A minibinder against the bacterial transcriptional regulator MraZ

The MraZ target sequence: MFYGEYNHTIDRKGRIILPARFRDTCKESGIEKFFITRGLDKCIFMFSDEEWRVQEQRFKGMSFTKQEARSFNRMFFSGAADVAPDRQGRFIVPQYLKDYANIKRDVTVIGVSNRIEIWNSTSWKDFSTNSQNSFEQTAENILNL

The starting binder, 63 residues long: SDYEDFSEEEKEALAIMFAILMRLLNNGKSGLTASQIYDAFDSYFRRKGDEIGLKAAERLFLS

Backbone model:
């Protein structure tokens, strides 16, 4: 499981580094590959390969029309990229995901139990401040995401 | 509806809908109906004031 909030900068080659604590978790769990995709609130979601497969299986178990299933399959695969962090935990985020999340230099990497989120650091600070103010309303809504 | 027929703004809304779905599934929700998933998308986009997202969700589920 991934926990905590870590501030880093993108290096000259456009690579982001996994925090040391997350690299330790990967070693302990045998995690070598991730899927990254657009996340909520202009962040990036990052899932271990195993967790991605769990979600894929849950999706396949849902009852959809053939048209809905085709549309979701295209969404599921078209915007995702796989990454394998190097020995030092560095990986490249595709430019379309950096553009989506407004990733330029300063990033905040957070653990949210079974996923990692990557944020523009300014966006995260603003989001965290606003979310604290509206957290109770969000927790009461049916979008308890 | 074909993914290629969606505008770039609508494609971004589809990616957000996928993120919502992944979060629902990641929270251990099972047995979700298409109606419940549509309601989650609709509520999210209404809360954000995202009219393109509302239309994209309708196009995906109500067409």
């Amino acid at each position: 499981m991934f926990y905590g909030e870590y501030n880093h900068t993108i290096d000259r080659k456009g690579r982001i580094i996994l925090p040391a604590r997350f690299r330790d978790t990967c070693k302990e769990s045998g995690i070598e590959k991730f899927f990254i995709t657009r996340g909520l609130d202009k962040c990036i979601f990052m899932f271990s390969d195993e967790e991605w497969r769990v979600q894929e299986q849950r999706f396949k178990g849902m009852s959809f029309t053939k048209q809905e299933a085709r549309s979701f399959n295209r969404m599921f695969f078209s915007g995702a990229a796989d990454v394998a962090p190097d020995r030092q935990g560095r990986f490249i985020v595709p430019q379309y995901l950096k553009d989506y999340a407004n990733i330029k230099r300063d990033v905040t990497v957070i653990g949210v139990s079974n996923r990692i989120e990557i944020w523009n650091s300014t966006s995260w600070k603003d989001f965290s401040t606003n979310s604290q103010n509206s957290f109770e309303q969000t927790a009461e809504n049916i979008l308890n995401l | 509806s074909d993914y290629e027929d969606f505008s770039e703004e609508e494609k971004e809304a589809l990616a957000i809908m996928f993120a919502i779905l992944m979060r629902l599934l990641n929270n251990g929700k099972s047995g979700l109906t298409a109606s419940q998933i549509y309601d989650a998308f609709d509520s999210y986009f209404r809360r954000k004031g995202d009219e393109i997202g509302l239309k994209a969700a309708e196009r995906l589920f109500l067409s």

The site on MraZ included hydrophobic residues such as Leu40, Phe45, Phe59, Phe72, Met75, Phe76 and Phe135, alongside charged ones such as Arg38, Asp41, Lys42, Arg58 and Arg115. All structures and outcomes described here were computed, not measured. Each mutant carried two mutations and was compared with the working design, the best up to that point, so every outcome belonged to a pair.

The E12M and G28N changes were predicted to hurt binding. They replaced a glutamate in the binder's first helix and a glycine in a loop. Neither the start nor this mutant could be placed reliably on MraZ, so contacts offered no explanation.

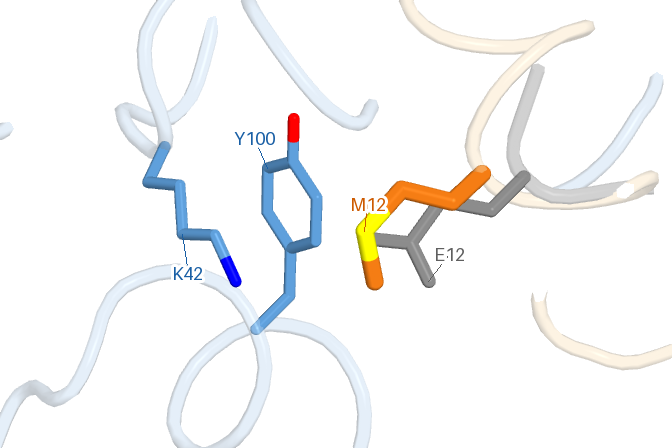
E12M near target Lys42 and Tyr100, with the old side chain in gray, the new one in orange and target residues in blue. Throughout, dashed lines are the polar contacts of just the one model drawn; the text goes by what most predictions agree on, which may be fewer bonds.

With the starting design as the baseline, F18L and R23V greatly raised predicted affinity. The binder now took a defined pose, with both first-helix positions at the interface. Leu18 lay against target Trp52, Met75, Phe76 and Gly79, and Val23 against target Phe45 and Phe135. A compact hydrocarbon plausibly suited those rings better than a long, charged arginine, though either mutation could have driven the gain. This became the working design.

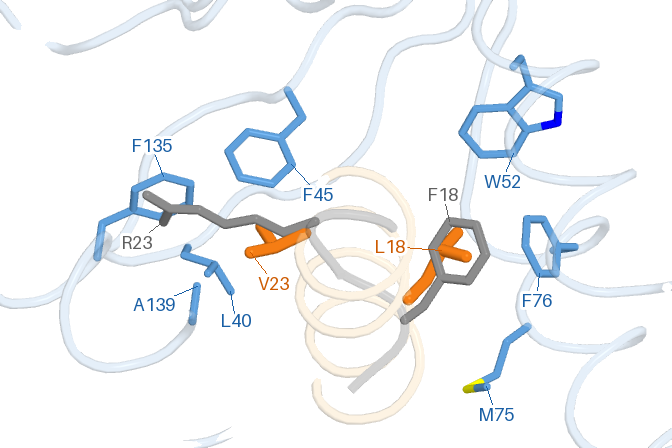
R23V and F18L among target Leu40, Phe45, Trp52, Met75, Phe76 and Phe135.

For E12W and A19I, the takeaway was that modelled binding deteriorated sharply. In the first helix, Glu12 had formed salt bridges with target Arg38 and Lys42, while Ala19 had sat against target Gly39, Leu40 and Phe45. The mutant had no dependable pose, perhaps through lost charge pairing, crowding at position 19, or both.

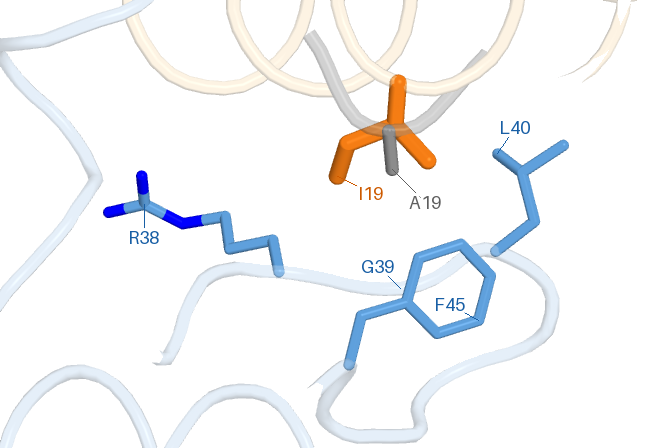
A19I beside target Arg38, Gly39, Leu40 and Phe45.

The L14R and F41V mutant showed greatly reduced binding in the prediction. Leu14, in the first helix, had rested on target Met75, and Phe41, in the second, on target Phe72. Adding a charge to one nonpolar contact while shrinking the other may explain why no convincing pose remained.

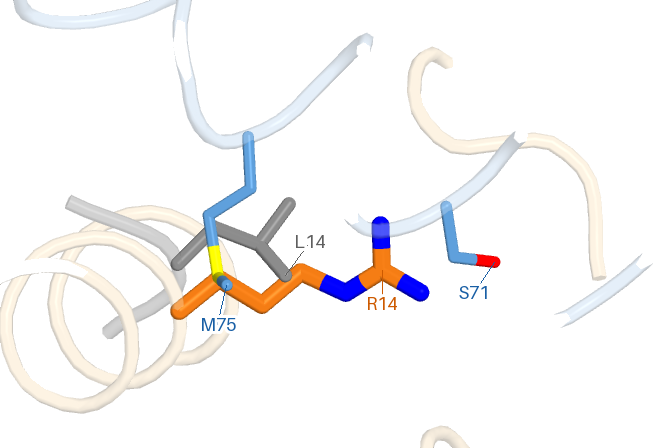
L14R beside target Ser71 and Met75.

If tested, V23F with N27W was expected to come out far behind the working design. Along the first helix, Phe23 gave up valine's contact with target Phe45 and reached Leu40, Arg115, Glu136 and Ala139, while Trp27 leaned on target Leu143, which asparagine had only grazed. Binder Glu12 also lost its salt bridge to Arg38. The bulky rings may have disturbed the seating of the helix.

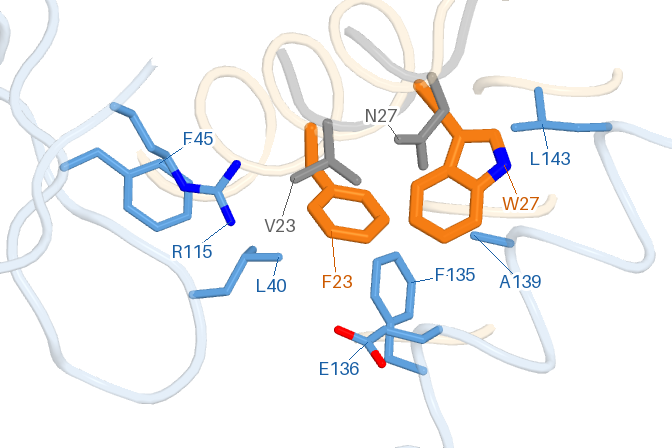
V23F and N27W among target Leu40, Phe45, Arg115, Phe135 and Leu143.

The D2M and F41I changes were about neutral for computed binding. In the binder's opening loop, Met2 made fuller contact with target Arg74 than aspartate had. Ile41 lost the packing against target Phe72 and only brushed Met75. A gain and a loss may have cancelled, and neither mutation was kept.

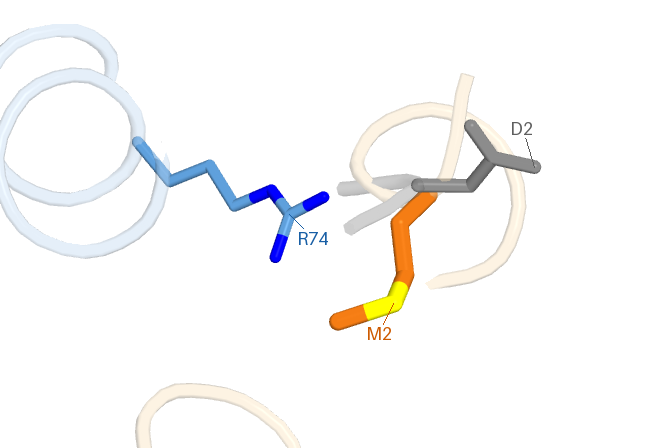
D2M next to target Arg74.

Relative to the working design, L25A and K29Y raised predicted affinity. Late in the first helix, Leu25 had touched target Gln55, Phe59 and Met62, whereas Ala25 rested on Arg58. In the following loop, Tyr29 kept lysine's contact with target Leu143 and added Leu145, and binder Glu4 gained a salt bridge to target Arg74. The broad ring may have covered the leucines well enough to offset the lost packing. Both mutations were carried forward.

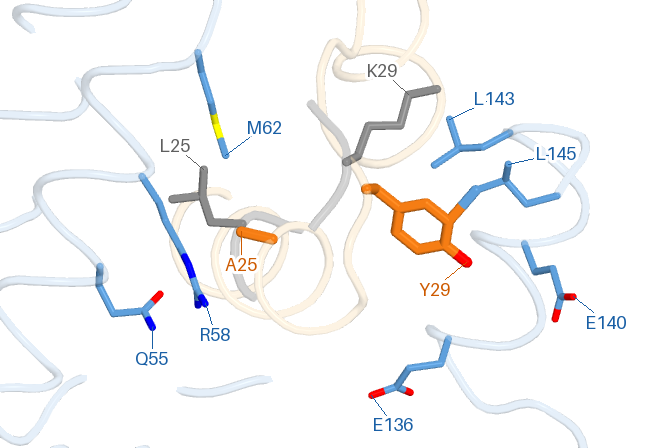
L25A and K29Y with target Gln55, Arg58, Met62, Leu143 and Leu145.

With N26D and I37M, modelled binding improved. Asp26, in the first helix, preserved asparagine's hydrogen bond to target Asn114 and added salt bridges to Arg58 and Arg115. In the second helix, Met37 settled against target Phe64, which isoleucine had hardly reached. A matching charge and a longer, flexible side chain were both plausible contributors, and both joined the working design.

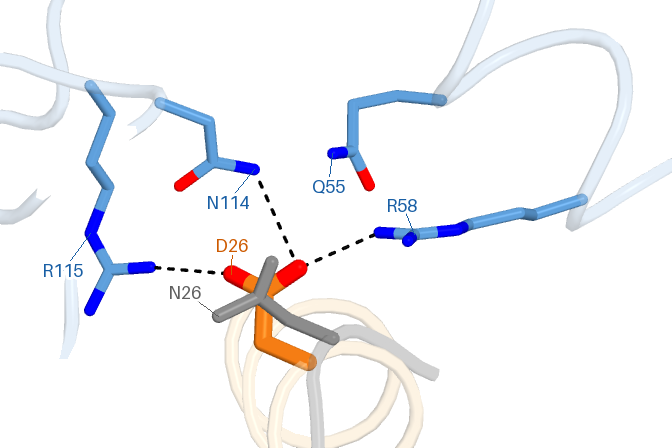
N26D among target Gln55, Arg58, Asn114 and Arg115.

The K11M and A19K mutant showed much weaker predicted binding. Met11, in the first helix, added target Arg38 and Tyr100 to its contact with Met75. Lys19 formed a salt bridge with target Asp41 but lost alanine's contacts with Gly39 and Phe45. The pose shifted, and binder Tyr3 lost its hydrogen bond to target Ser78, suggesting that lysine could not fit where alanine had.

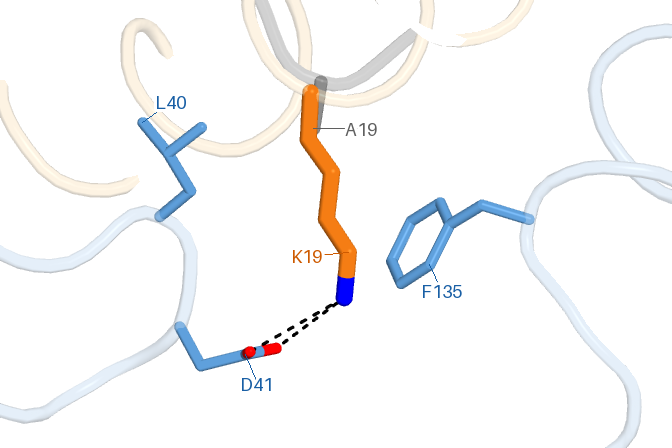
A19K near target Leu40, Asp41 and Phe135, with the old binder laid onto the new pose.

I16W with L24N was expected to fall far behind the working design. These first-helix positions had supplied hydrophobic contacts, Ile16 to target Tyr100 and Leu24 to target Phe135. The mutant could not be placed with confidence, possibly because tryptophan was too large or asparagine too polar.

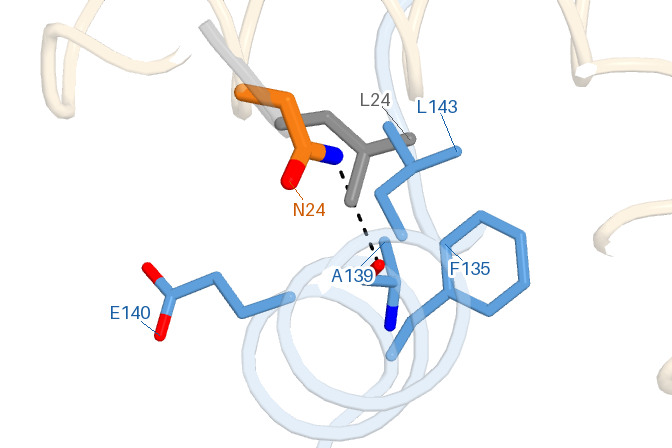
L24N near target Phe135, Ala139, Glu140 and Leu143.

The L14Y and A34L changes hurt computed binding. Binder Leu14 had fitted against target Ser71, Phe72 and Met75, whereas tyrosine touched Met75 and Phe76. In the second helix, Ala34 had skimmed target Ser63, and Leu34 now met Phe64. Binder Leu21 lost its own contact with Phe64, so the added bulk may merely have displaced existing packing.

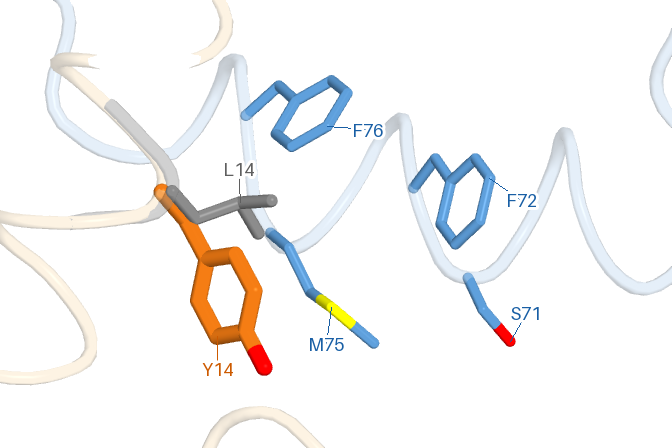
L14Y among target Ser71, Phe72, Met75 and Phe76.

Against the working design, V23I and A40L lowered predicted affinity. Ile23 retained target Leu40 and Phe45 and added Glu136, while Leu40 in the binder's second helix pressed on target Phe135 and Ala139, where alanine had made little contact. However, binder Glu12 lost its salt bridge to Arg38, and binder Tyr44 its hydrogen bond to the target Asp41 backbone. Local gains apparently came at a cost elsewhere.

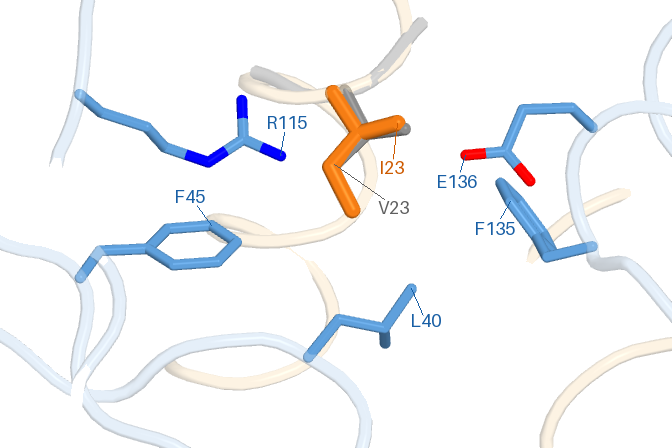
V23I among target Leu40, Phe45, Arg115, Phe135 and Glu136.

The result for L18A and L24A was that modelled binding deteriorated. Ala18 still touched target Phe59 and Met75 but no longer reached Phe72 or Phe76, and Ala24 lost hold of target Phe135. Neighbouring binder residues Leu14 and Ile20 also lost contacts, consistent with an underfilled hydrophobic interface.

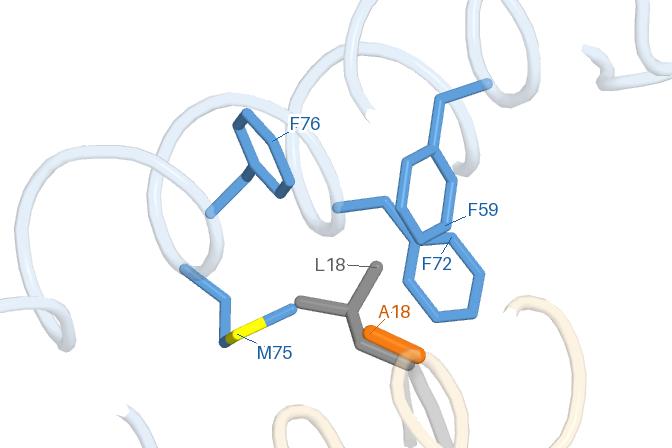
L18A facing target Phe59, Phe72, Met75 and Phe76.

The E12D and M22I mutant showed reduced binding in the prediction. The shorter Asp12 kept the salt bridge to target Arg38 but lost Lys42 and Tyr100. Met22, in the first helix, had extended among target Phe47, Trp52, Gln55, Phe59 and Phe76, of which isoleucine retained only Phe47 and Gln55. Both mutations preserved chemical character, so reach and shape probably mattered.

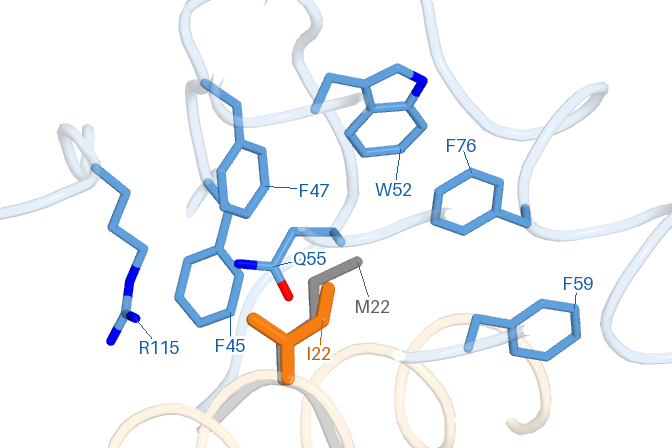
M22I among target Phe47, Trp52, Gln55, Phe59 and Phe76.

If tested, E4D with L60K was expected to trail the working design by a wide margin. Glu4, in the opening loop, had by now only slight contact with target Arg74, while Leu60, in the third helix, had lain against target Glu68 and Phe72. The mutant lacked a reliable pose. Losing the leucine seemed the likelier cause, but it was not changed alone.

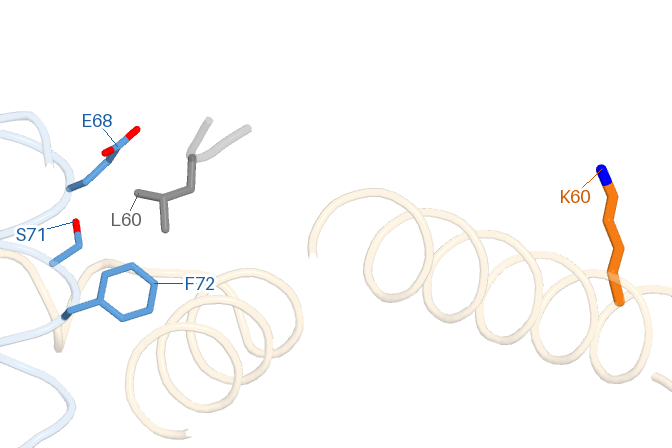
L60K near target Glu68, Ser71 and Phe72, with the mutant laid onto the earlier design's pose.

The A19V and M22F changes were predicted to hurt binding. Val19 kept alanine's partners, but the rigid Phe22 held only target Gln55 and Phe76, losing Phe47, Trp52 and Phe59. Binder Glu12 lost its salt bridge to Lys42, and binder Ala15 its contacts with Arg38 and Met75. Either larger residue may have nudged the helix.

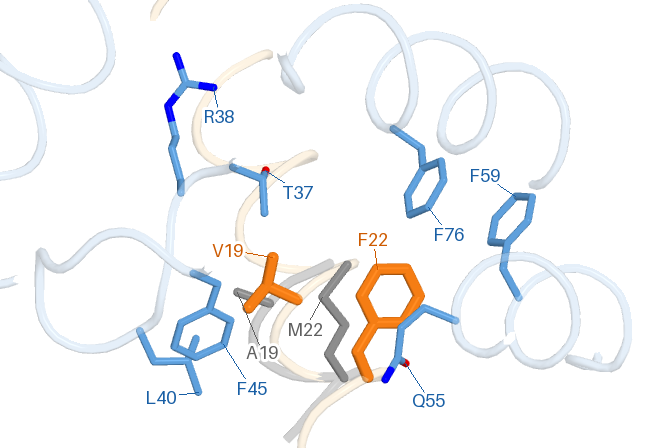
M22F and A19V with target Leu40, Phe45, Gln55, Phe59 and Phe76.

The best design combined F18L, R23V, L25A, N26D, K29Y and I37M. It had a confidently modelled interface and was predicted to bind far better than the start.

Its sequence: SDYEDFSEEEKEALAIMLAILMVLADNGYSGLTASQMYDAFDSYFRRKGDEIGLKAAERLFLS

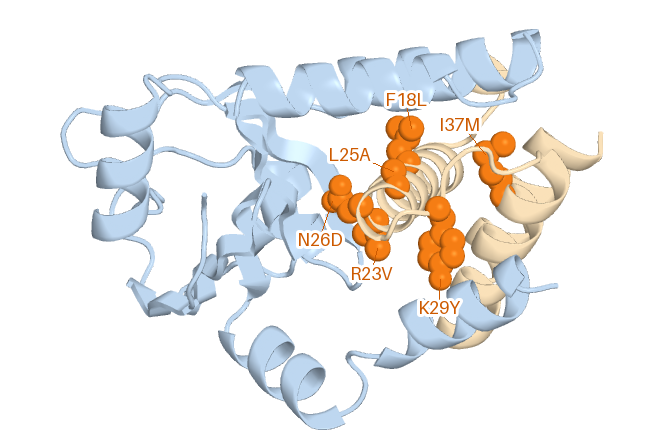
The whole final complex, with MraZ in pale blue, the binder in pale orange and side chains that differ from the start as orange spheres.

The predictions favored a binder whose first helix carried most of the interface with closely sized hydrophobic side chains. That meant leucines at 14 and 18 against target Phe72 and Met75, a small Ala19 beside target Gly39, a flexible Met22 among the aromatic rings, Val23 on target Leu40 and Phe45, and Leu24 on target Phe135. Acidic residues flanked this face, with Glu12 pairing with target Arg38 and Lys42, and Asp26 with target Arg58 and Arg115. Beyond that helix, binder Tyr29, Met37 and Leu60 covered target Leu143, Phe64 and Phe72, respectively.

Within the limits of paired mutations, the predictions argued against enlarging binder Ala19 or Val23, replacing Glu12 or Met22, and swapping the interface leucines at 14, 18, 24 and 60 for small, polar or charged residues. They favored new contacts that left the central packing and the salt bridges largely intact.